Engineer: The target is an Arm DNA-binding domain-containing protein from Flavobacteriaceae, possibly just one domain of it. Its sequence is: MTSNAKIVLRKKPNKNGLYPLAIRISKNRHSNYHYIGHYIELEYWDEKNIRVRKSHPNAANLNNLLVKKLSEANKMLMDLQAEKTRFIIKSY

The binder is a nanobody that starts as: QVQLVESGGGSVQPGESLRLSCQASGRNSRIAVFAWYRQAPGKQRELVARITKFGRIDYGDSAWGRFTISRDNTRNTVYLQMTSLNVEDTAVYYCNGLAYGLGPNLNPTEYWGRGTQVTVSS

Here is the predicted structure of the unmutated complex.
Amino acid sequence: MTSNAKIVLRKKPNKNGLYPLAIRISKNRHSNYHYIGHYIELEYWDEKNIRVRKSHPNAANLNNLLVKKLSEANKMLMDLQAEKTRFIIKSY
Amino acid sequence: QVQLVESGGGSVQPGESLRLSCQASGRNSRIAVFAWYRQAPGKQRELVARITKFGRIDYGDSAWGRFTISRDNTRNTVYLQMTSLNVEDTAVYYCNGLAYGLGPNLNPTEYWGRGTQVTVSS
Repeated sequence: MTSNAKIVLRKKPNKNGLYPLAIRISKNRHSNYHYIGHYIELEYWDEKNIRVRKSHPNAANLNNLLVKKLSEANKMLMDLQAEKTRFIIKSY
Repeated sequence: QVQLVESGGGSVQPGESLRLSCQASGRNSRIAVFAWYRQAPGKQRELVARITKFGRIDYGDSAWGRFTISRDNTRNTVYLQMTSLNVEDTAVYYCNGLAYGLGPNLNPTEYWGRGTQVTVSS
């Protein structure tokens, strides 16, 4: 298994100085980012716990959205793996 | 609803200083990021400086060592201290603010002031 998904705060801010929340999808040593359309101040990011800090005005809703988006990404990865296994079985 | 009101603009001679203020008003206004922009005649609006409520600052190229942005979170006010002014600093200066609303929108809403004229001439 070489694919995973993780919630991240991207390091490059937008024109307003806010940082984009994204889901990082990694395969081997390559990463792609799915941006969820929400940006936060850097100080509201809890890197250790991988979440938006409670002090953010929208913390609860943002964290719920992030968990939902991560779950969607993980389901997509699981579906692709299941489809790959089906192709392999059919080939034999 | 957030309103931004600039003050402190005016006419000055080259080399002089000027301090701009912008106060946000409105019940429970929560300004996440204040910024100053300016627009000279015939030019595009450009970032001068911005500051988060945590004090992180980004300066635009035009501010190069001459302008200082600061904010007072308790007064919901942002300042731009401008020194060593020259004729190229003549522009309308606009206050900009990002504020989180009370509704379901998770992103902050952008607000603009009406602007304050700064004129530098000999």

Where does it sit on the target?

Analyst: The site takes in the target's Lys15 to Tyr19, Gly37 to Tyr44, and a loop and helix between Ser55 and Leu65. Numbering is sequential along each chain, with no antibody scheme. All structures and binding outcomes here are computed estimates, and none is measured. Each candidate is made from and compared with the template, meaning the best design so far.

Engineer: What comes of changing alanine 32 to lysine in CDR1 and tyrosine 100 to lysine in CDR3?

Analyst: That candidate is a far poorer predicted binder. In the template, Tyr100 hydrogen-bonds to the target's Glu41 and His56 and rests against both and Pro57, while the binder's Ala32 only grazes that glutamate. Lysines near an acid might look attractive, but no reliable pose emerges, and their effects cannot be separated.

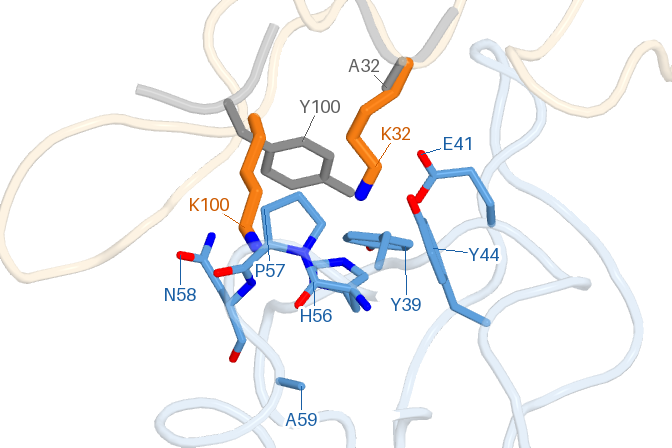
Tyrosine 100 to lysine and alanine 32 to lysine are laid onto the template's pose near target Glu41, Tyr44 and His56, with old side chains gray, new ones orange and target residues blue. Throughout, dashed lines are the polar contacts of just the one model drawn; a bond that most other predictions lack is treated as absent in the text.

Engineer: And tyrosine 100 to arginine with asparagine 105 to threonine, both in CDR3?

Analyst: This too is a much poorer predicted binder, and it cannot be placed with confidence. The binder's Asn105 only brushes target Asn58, so the lost tyrosine ring is the likelier cause, though that is an inference.

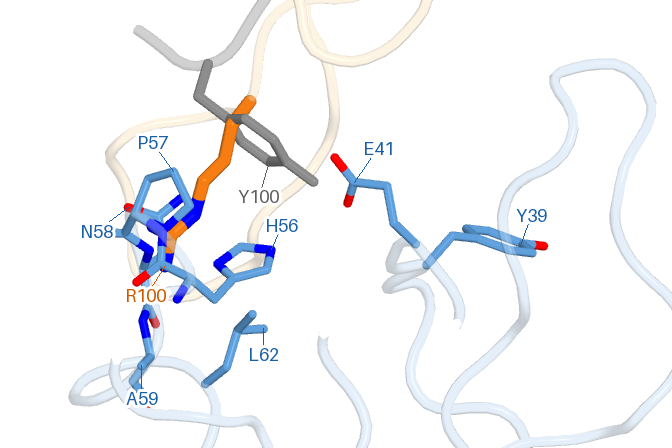
Tyrosine 100 to arginine is laid onto the template's pose near target Glu41, His56 and Pro57.

Engineer: What about phenylalanine 54 to asparagine in CDR2, plus tyrosine 100 to aspartate?

Analyst: The pair makes a far poorer predicted binder, without a dependable pose. The template's Phe54 lies against target Glu41, Glu43 and Tyr44, so two packing rings disappear together. The aspartate may also repel the target's Glu41.

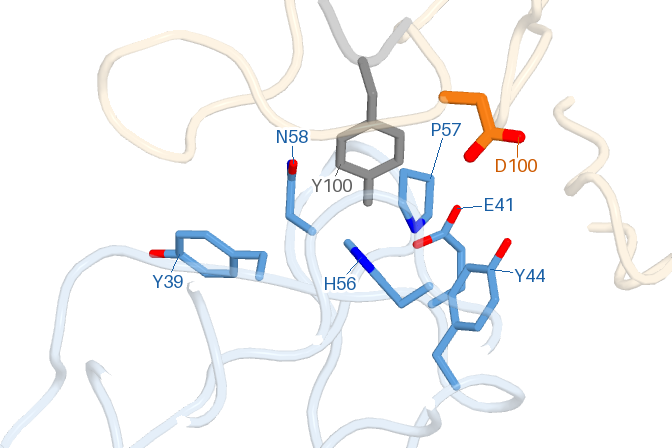
Tyrosine 100 to aspartate is laid onto the template's pose beside target Glu41 and His56.

Engineer: How does alanine 32 to asparagine fare alongside leucine 102 to glycine in CDR3?

Analyst: It is a better predicted binder and becomes the template. Where alanine hardly reaches the target, the asparagine amide hydrogen-bonds to target Glu41 and Tyr44. The binder's Val33 also gains packing against that glutamate, and its Thr52 and Arg56 add contacts with target Glu43. Position 102 has no lasting contact before or after, but glycine could alter the loop, so the substitutions share the credit.

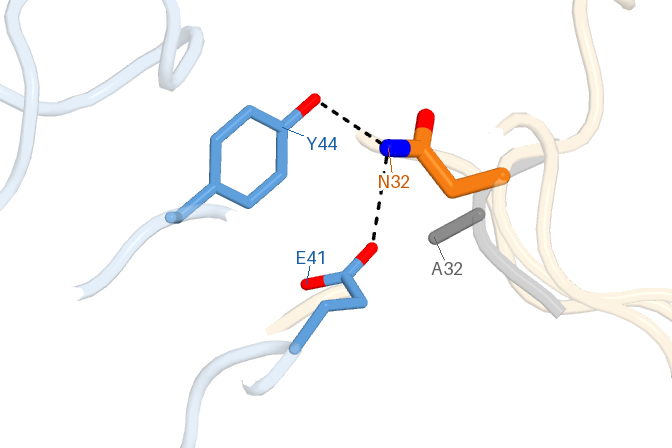
Alanine 32 to asparagine is shown with target Glu41 and Tyr44.

Engineer: What happens with leucine 106 to serine and glutamate 110 to phenylalanine, in CDR3?

Analyst: The result is a much poorer predicted binder. The template's Leu106 nestles against target His38, Asn58, Asn61 and Leu62, whereas its Glu110 just skims target Asn16. Small, polar serine probably cannot fill the leucine's place, but there is no trustworthy pose to check, and the phenylalanine may contribute.

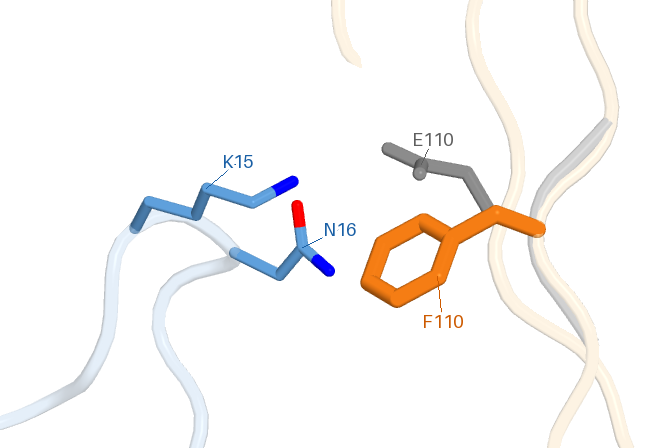
Glutamate 110 to phenylalanine is laid onto the template's pose near target Lys15 and Asn16.

Engineer: And arginine 56 to serine in CDR2, with tyrosine 100 to glutamine?

Analyst: A far poorer predicted binder results, and its placement is uncertain. Serine cannot keep the arginine's salt bridge to target Glu43. Glutamine can form hydrogen bonds, but has no ring to lay against target His56 and Pro57. Either loss could matter.

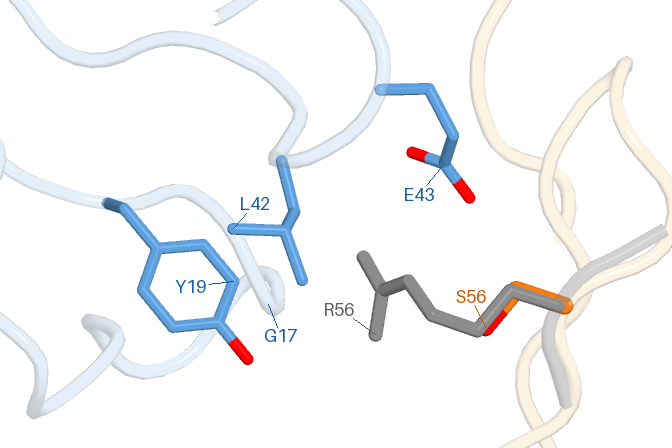
Arginine 56 to serine is laid onto the template's pose near target Tyr19, Leu42 and Glu43.

Engineer: What about lysine 53 to histidine in CDR2 and leucine 98 to threonine in CDR3?

Analyst: That is a much poorer predicted binder, with no convincing pose. The template's Lys53 hydrogen-bonds to target Tyr44, and its Leu98 sits against target Asn16 and Leu18. Both replacements are shorter and may fail to reach those partners.

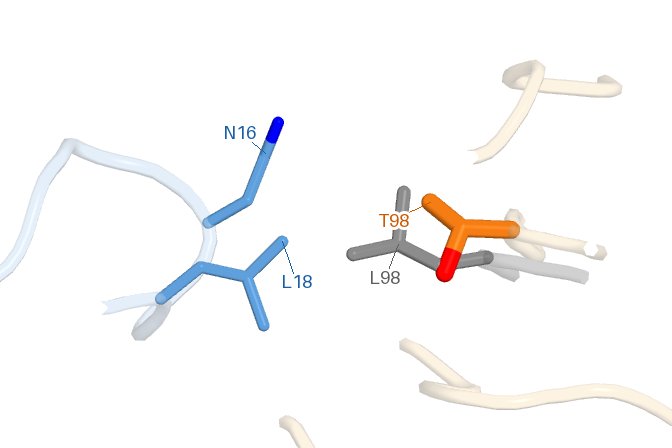
Leucine 98 to threonine is shown with target Asn16 and Leu18.

Engineer: How do proline 104 to glycine and asparagine 107 to aspartate do in CDR3?

Analyst: They give a better predicted binder, and both carry forward. The binder's Asp107 keeps the hydrogen bond to target His38, but loses the asparagine's packing there and its bond to the backbone of target Gly37. Position 104 has no steady contact either way. Elsewhere, the binder's Arg56 now meets target Leu42, and its Asn105 backbone bonds to target Asn58. A more flexible loop may settle better, but the contacts do not clearly explain the gain.

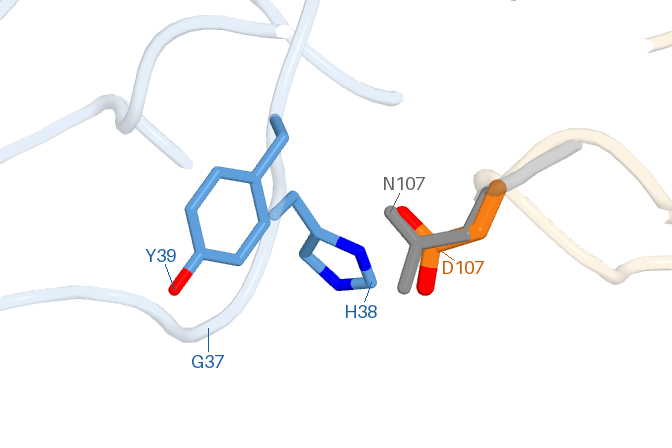
Asparagine 107 to aspartate is shown with target Gly37, His38 and Tyr39.

Engineer: And phenylalanine 54 to glutamine alone?

Analyst: Predicted binding is about the same, so the template stays. The ring lies against target Glu43 and Tyr44; glutamine still packs against the former and hydrogen-bonds to the latter. Meanwhile the binder's Lys53 loses its bond to that tyrosine, which suggests an even trade.

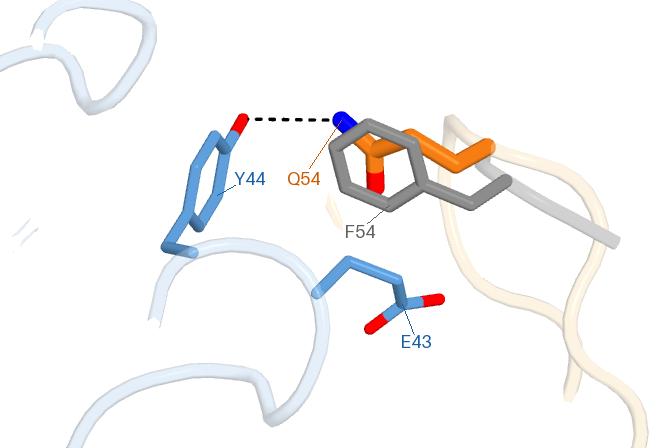
Phenylalanine 54 to glutamine is shown with target Glu43 and Tyr44.

Engineer: What does arginine 50 to aspartate do in CDR2?

Analyst: It makes a far poorer predicted binder. The arginine hydrogen-bonds to the backbone of target Lys15 and Asn16 and lies along Asn16 and Gly17. Short, negatively charged aspartate cannot donate such bonds, which probably removes an anchor. The nanobody adopts a different pose, where its Asp50 forms a salt bridge with target Lys75 but sits near the like charge of target Glu72.

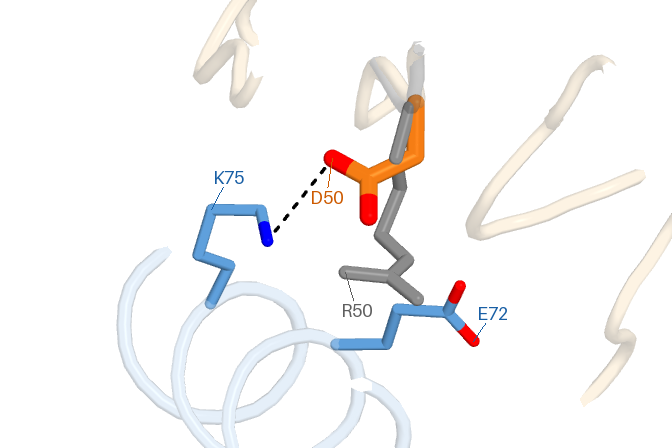
Arginine 50 to aspartate is shown near target Glu72 and Lys75, with the template laid onto the candidate's pose.

Engineer: What about tyrosine 100 to isoleucine by itself?

Analyst: This candidate is a much poorer predicted binder. Isoleucine still touches target Glu41, but the hydrogen bonds and the packing against target His56 and Pro57 are gone. The binder's Asn32 and Thr52 lose their hydrogen bonds too. This isolates position 100 and suggests that hydrophobic bulk alone cannot replace a ring tipped with a hydroxyl.

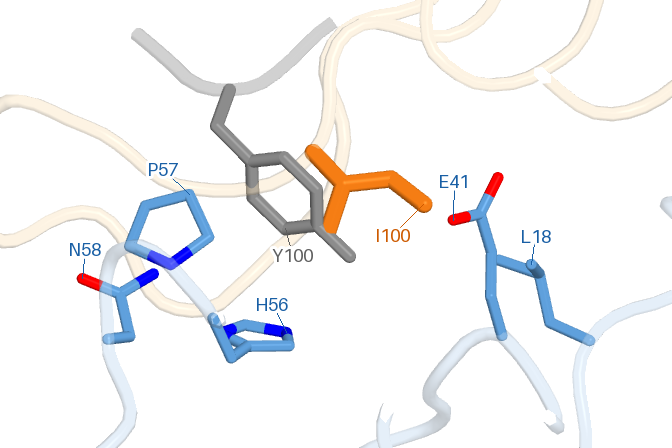
Tyrosine 100 to isoleucine is shown with target Glu41, His56 and Pro57.

Engineer: And tyrosine 100 to valine with asparagine 105 to tyrosine?

Analyst: Again it is a far poorer predicted binder, this time without a reliable pose. Valine presumably shares isoleucine's shortcomings. The template's Asn105 bonds to target Asn58 through its backbone, and the effect of a ring there cannot be separated out.

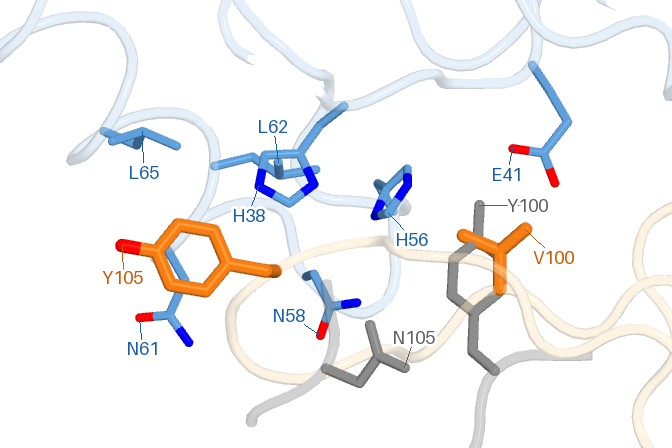
Tyrosine 100 to valine and asparagine 105 to tyrosine are laid onto the template's pose near target Glu41, His56 and Asn58.

Engineer: How does phenylalanine 54 to leucine compare?

Analyst: As a predicted binder it is roughly level, and the template is kept. Leucine holds the contact with target Glu43 but not Tyr44. The binder's Asn32 and Lys53 lose their hydrogen bonds, while its framework Tyr37 gains one to the backbone of target Lys15. The lost bonds therefore seem dispensable here.

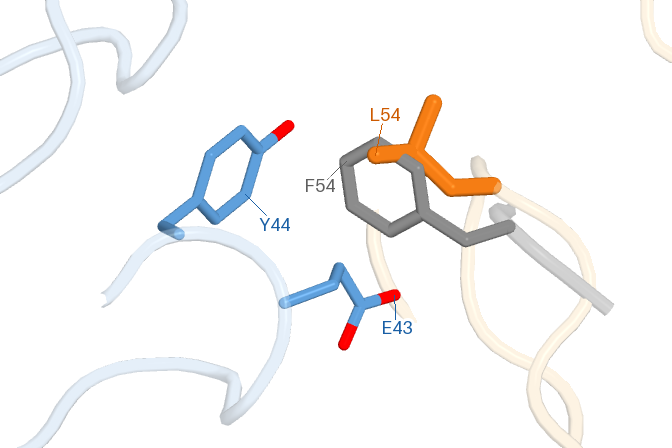
Phenylalanine 54 to leucine is shown with target Glu43 and Tyr44.

Engineer: What about arginine 50 to lysine with asparagine 105 to phenylalanine?

Analyst: Together they give a much poorer predicted binder that cannot be confidently positioned. Lysine keeps the charge but lacks the flat, branched group that arginine offers the target's backbone at Lys15 and Asn16. Charge alone may be insufficient, although the phenylalanine could also be responsible.

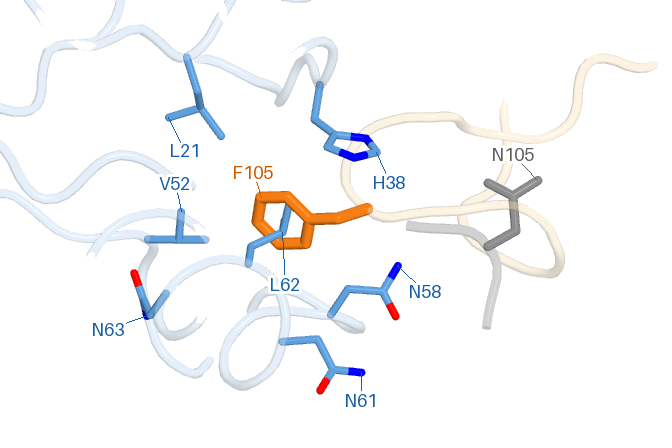
Asparagine 105 to phenylalanine is laid onto the template's pose near target His38, Asn58 and Asn61.

Engineer: And threonine 52 to tyrosine, in CDR2?

Analyst: This is a better predicted binder, and it takes over as the template. Threonine bonds to and packs against target Glu43; the longer tyrosine instead hydrogen-bonds to the backbone of target Gly17 and leans on Glu41. Target Glu43 now bonds to the backbone of the binder's Lys53 and Phe54. Bridging two stretches of the site apparently helps outweigh losing the binder's Arg56 salt bridge and its Lys53 bond to target Tyr44.

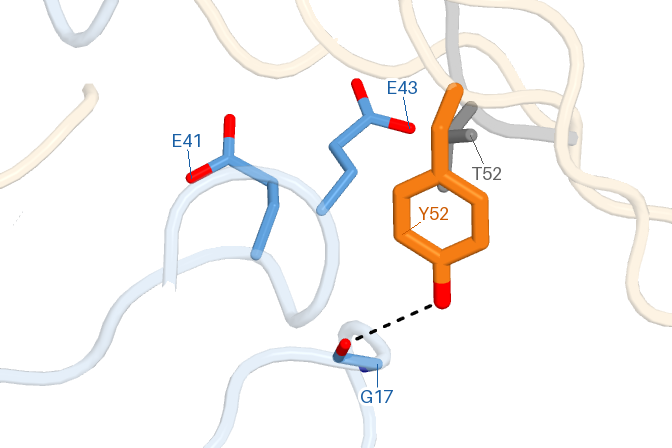
Threonine 52 to tyrosine is shown with target Gly17, Glu41 and Glu43.

Engineer: What follows from tyrosine 52 to threonine with aspartate 58 to glutamate, also in CDR2?

Analyst: The candidate is a poorer predicted binder. Threonine scarcely reaches target Glu43, and the binder's backbone bonds to that residue vanish, although the salt bridge and the bond to target Tyr44 return. Binder position 58 makes no stable contact in either form, so losing the tyrosine is the likelier cause.

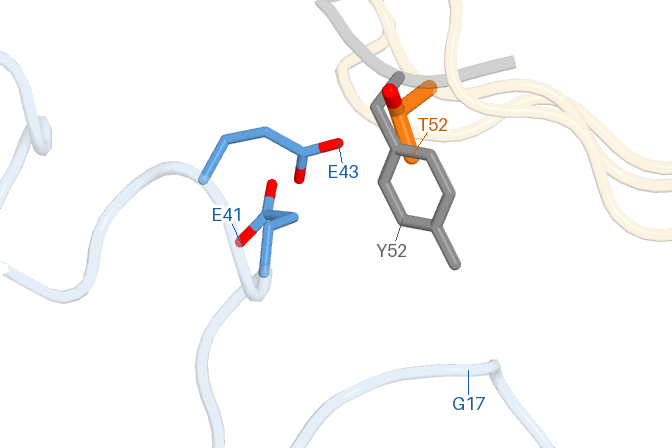
Tyrosine 52 to threonine is shown with target Gly17, Glu41 and Glu43.

Engineer: How about arginine 50 to methionine and asparagine 105 to arginine?

Analyst: They yield a far poorer predicted binder with no credible pose. Methionine is long but cannot replace arginine's hydrogen bonds to the target backbone. The template's Asn105 only grazes target Asn58, though a bulky charge there may carry its own cost.

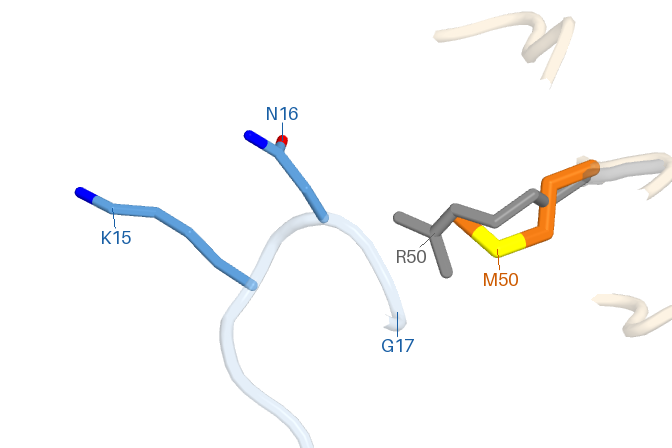
Arginine 50 to methionine is laid onto the template's pose near target Lys15, Asn16 and Gly17.

Engineer: And phenylalanine 54 to glycine with aspartate 107 to proline?

Analyst: That is a much poorer predicted binder, and its pose is unresolved. Glycine removes the side chain lying against target Glu43 and Tyr44, and proline cannot keep the aspartate's bond to target His38. Either could also reshape its loop.

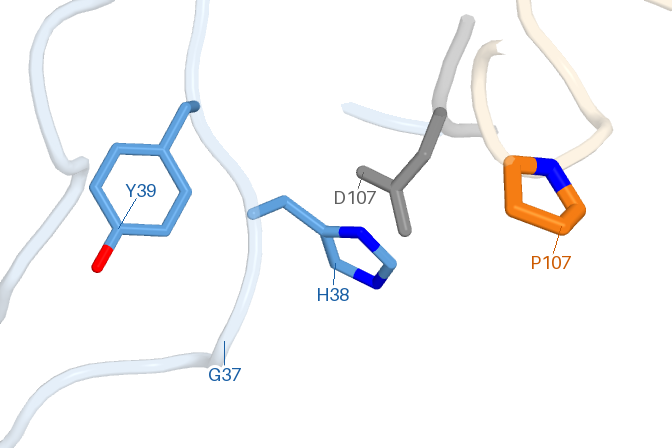
Aspartate 107 to proline is laid onto the template's pose near target Gly37, His38 and Tyr39.

Engineer: Which design is best overall?

Analyst: The one carrying alanine 32 to asparagine, threonine 52 to tyrosine, leucine 102 to glycine, proline 104 to glycine and asparagine 107 to aspartate. It is a far better predicted binder than the start, with a confidently modelled interface. Its sequence is: QVQLVESGGGSVQPGESLRLSCQASGRNSRINVFAWYRQAPGKQRELVARIYKFGRIDYGDSAWGRFTISRDNTRNTVYLQMTSLNVEDTAVYYCNGLAYGGGGNLDPTEYWGRGTQVTVSS

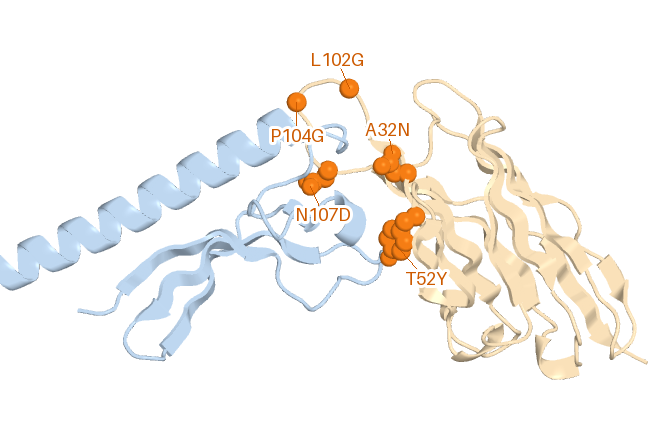
The whole final complex shows the target in pale blue and the binder in pale orange, with side chains that differ from the start as orange spheres.

Engineer: So what does this target want from a binder?

Analyst: The predictions favor arginine at binder position 50, bonding to the backbone of target Lys15 and Asn16; tyrosine at 100, engaging target Glu41, His56 and Pro57; and tyrosine at 52, spanning target Gly17 and Glu41. Single substitutions support all three.

On the weaker evidence of paired substitutions, they favor the binder's leucines at 98 and 106 for packing, its Asn32 and Asp107 for hydrogen bonds, and its glycines at 102 and 104. Position 54 tolerates glutamine or leucine in place of phenylalanine, at least alongside Thr52.

They argue against reversing the charge at 50, trading the tyrosine at 100 for an aliphatic side chain, and probably shrinking the residues that pack against the target.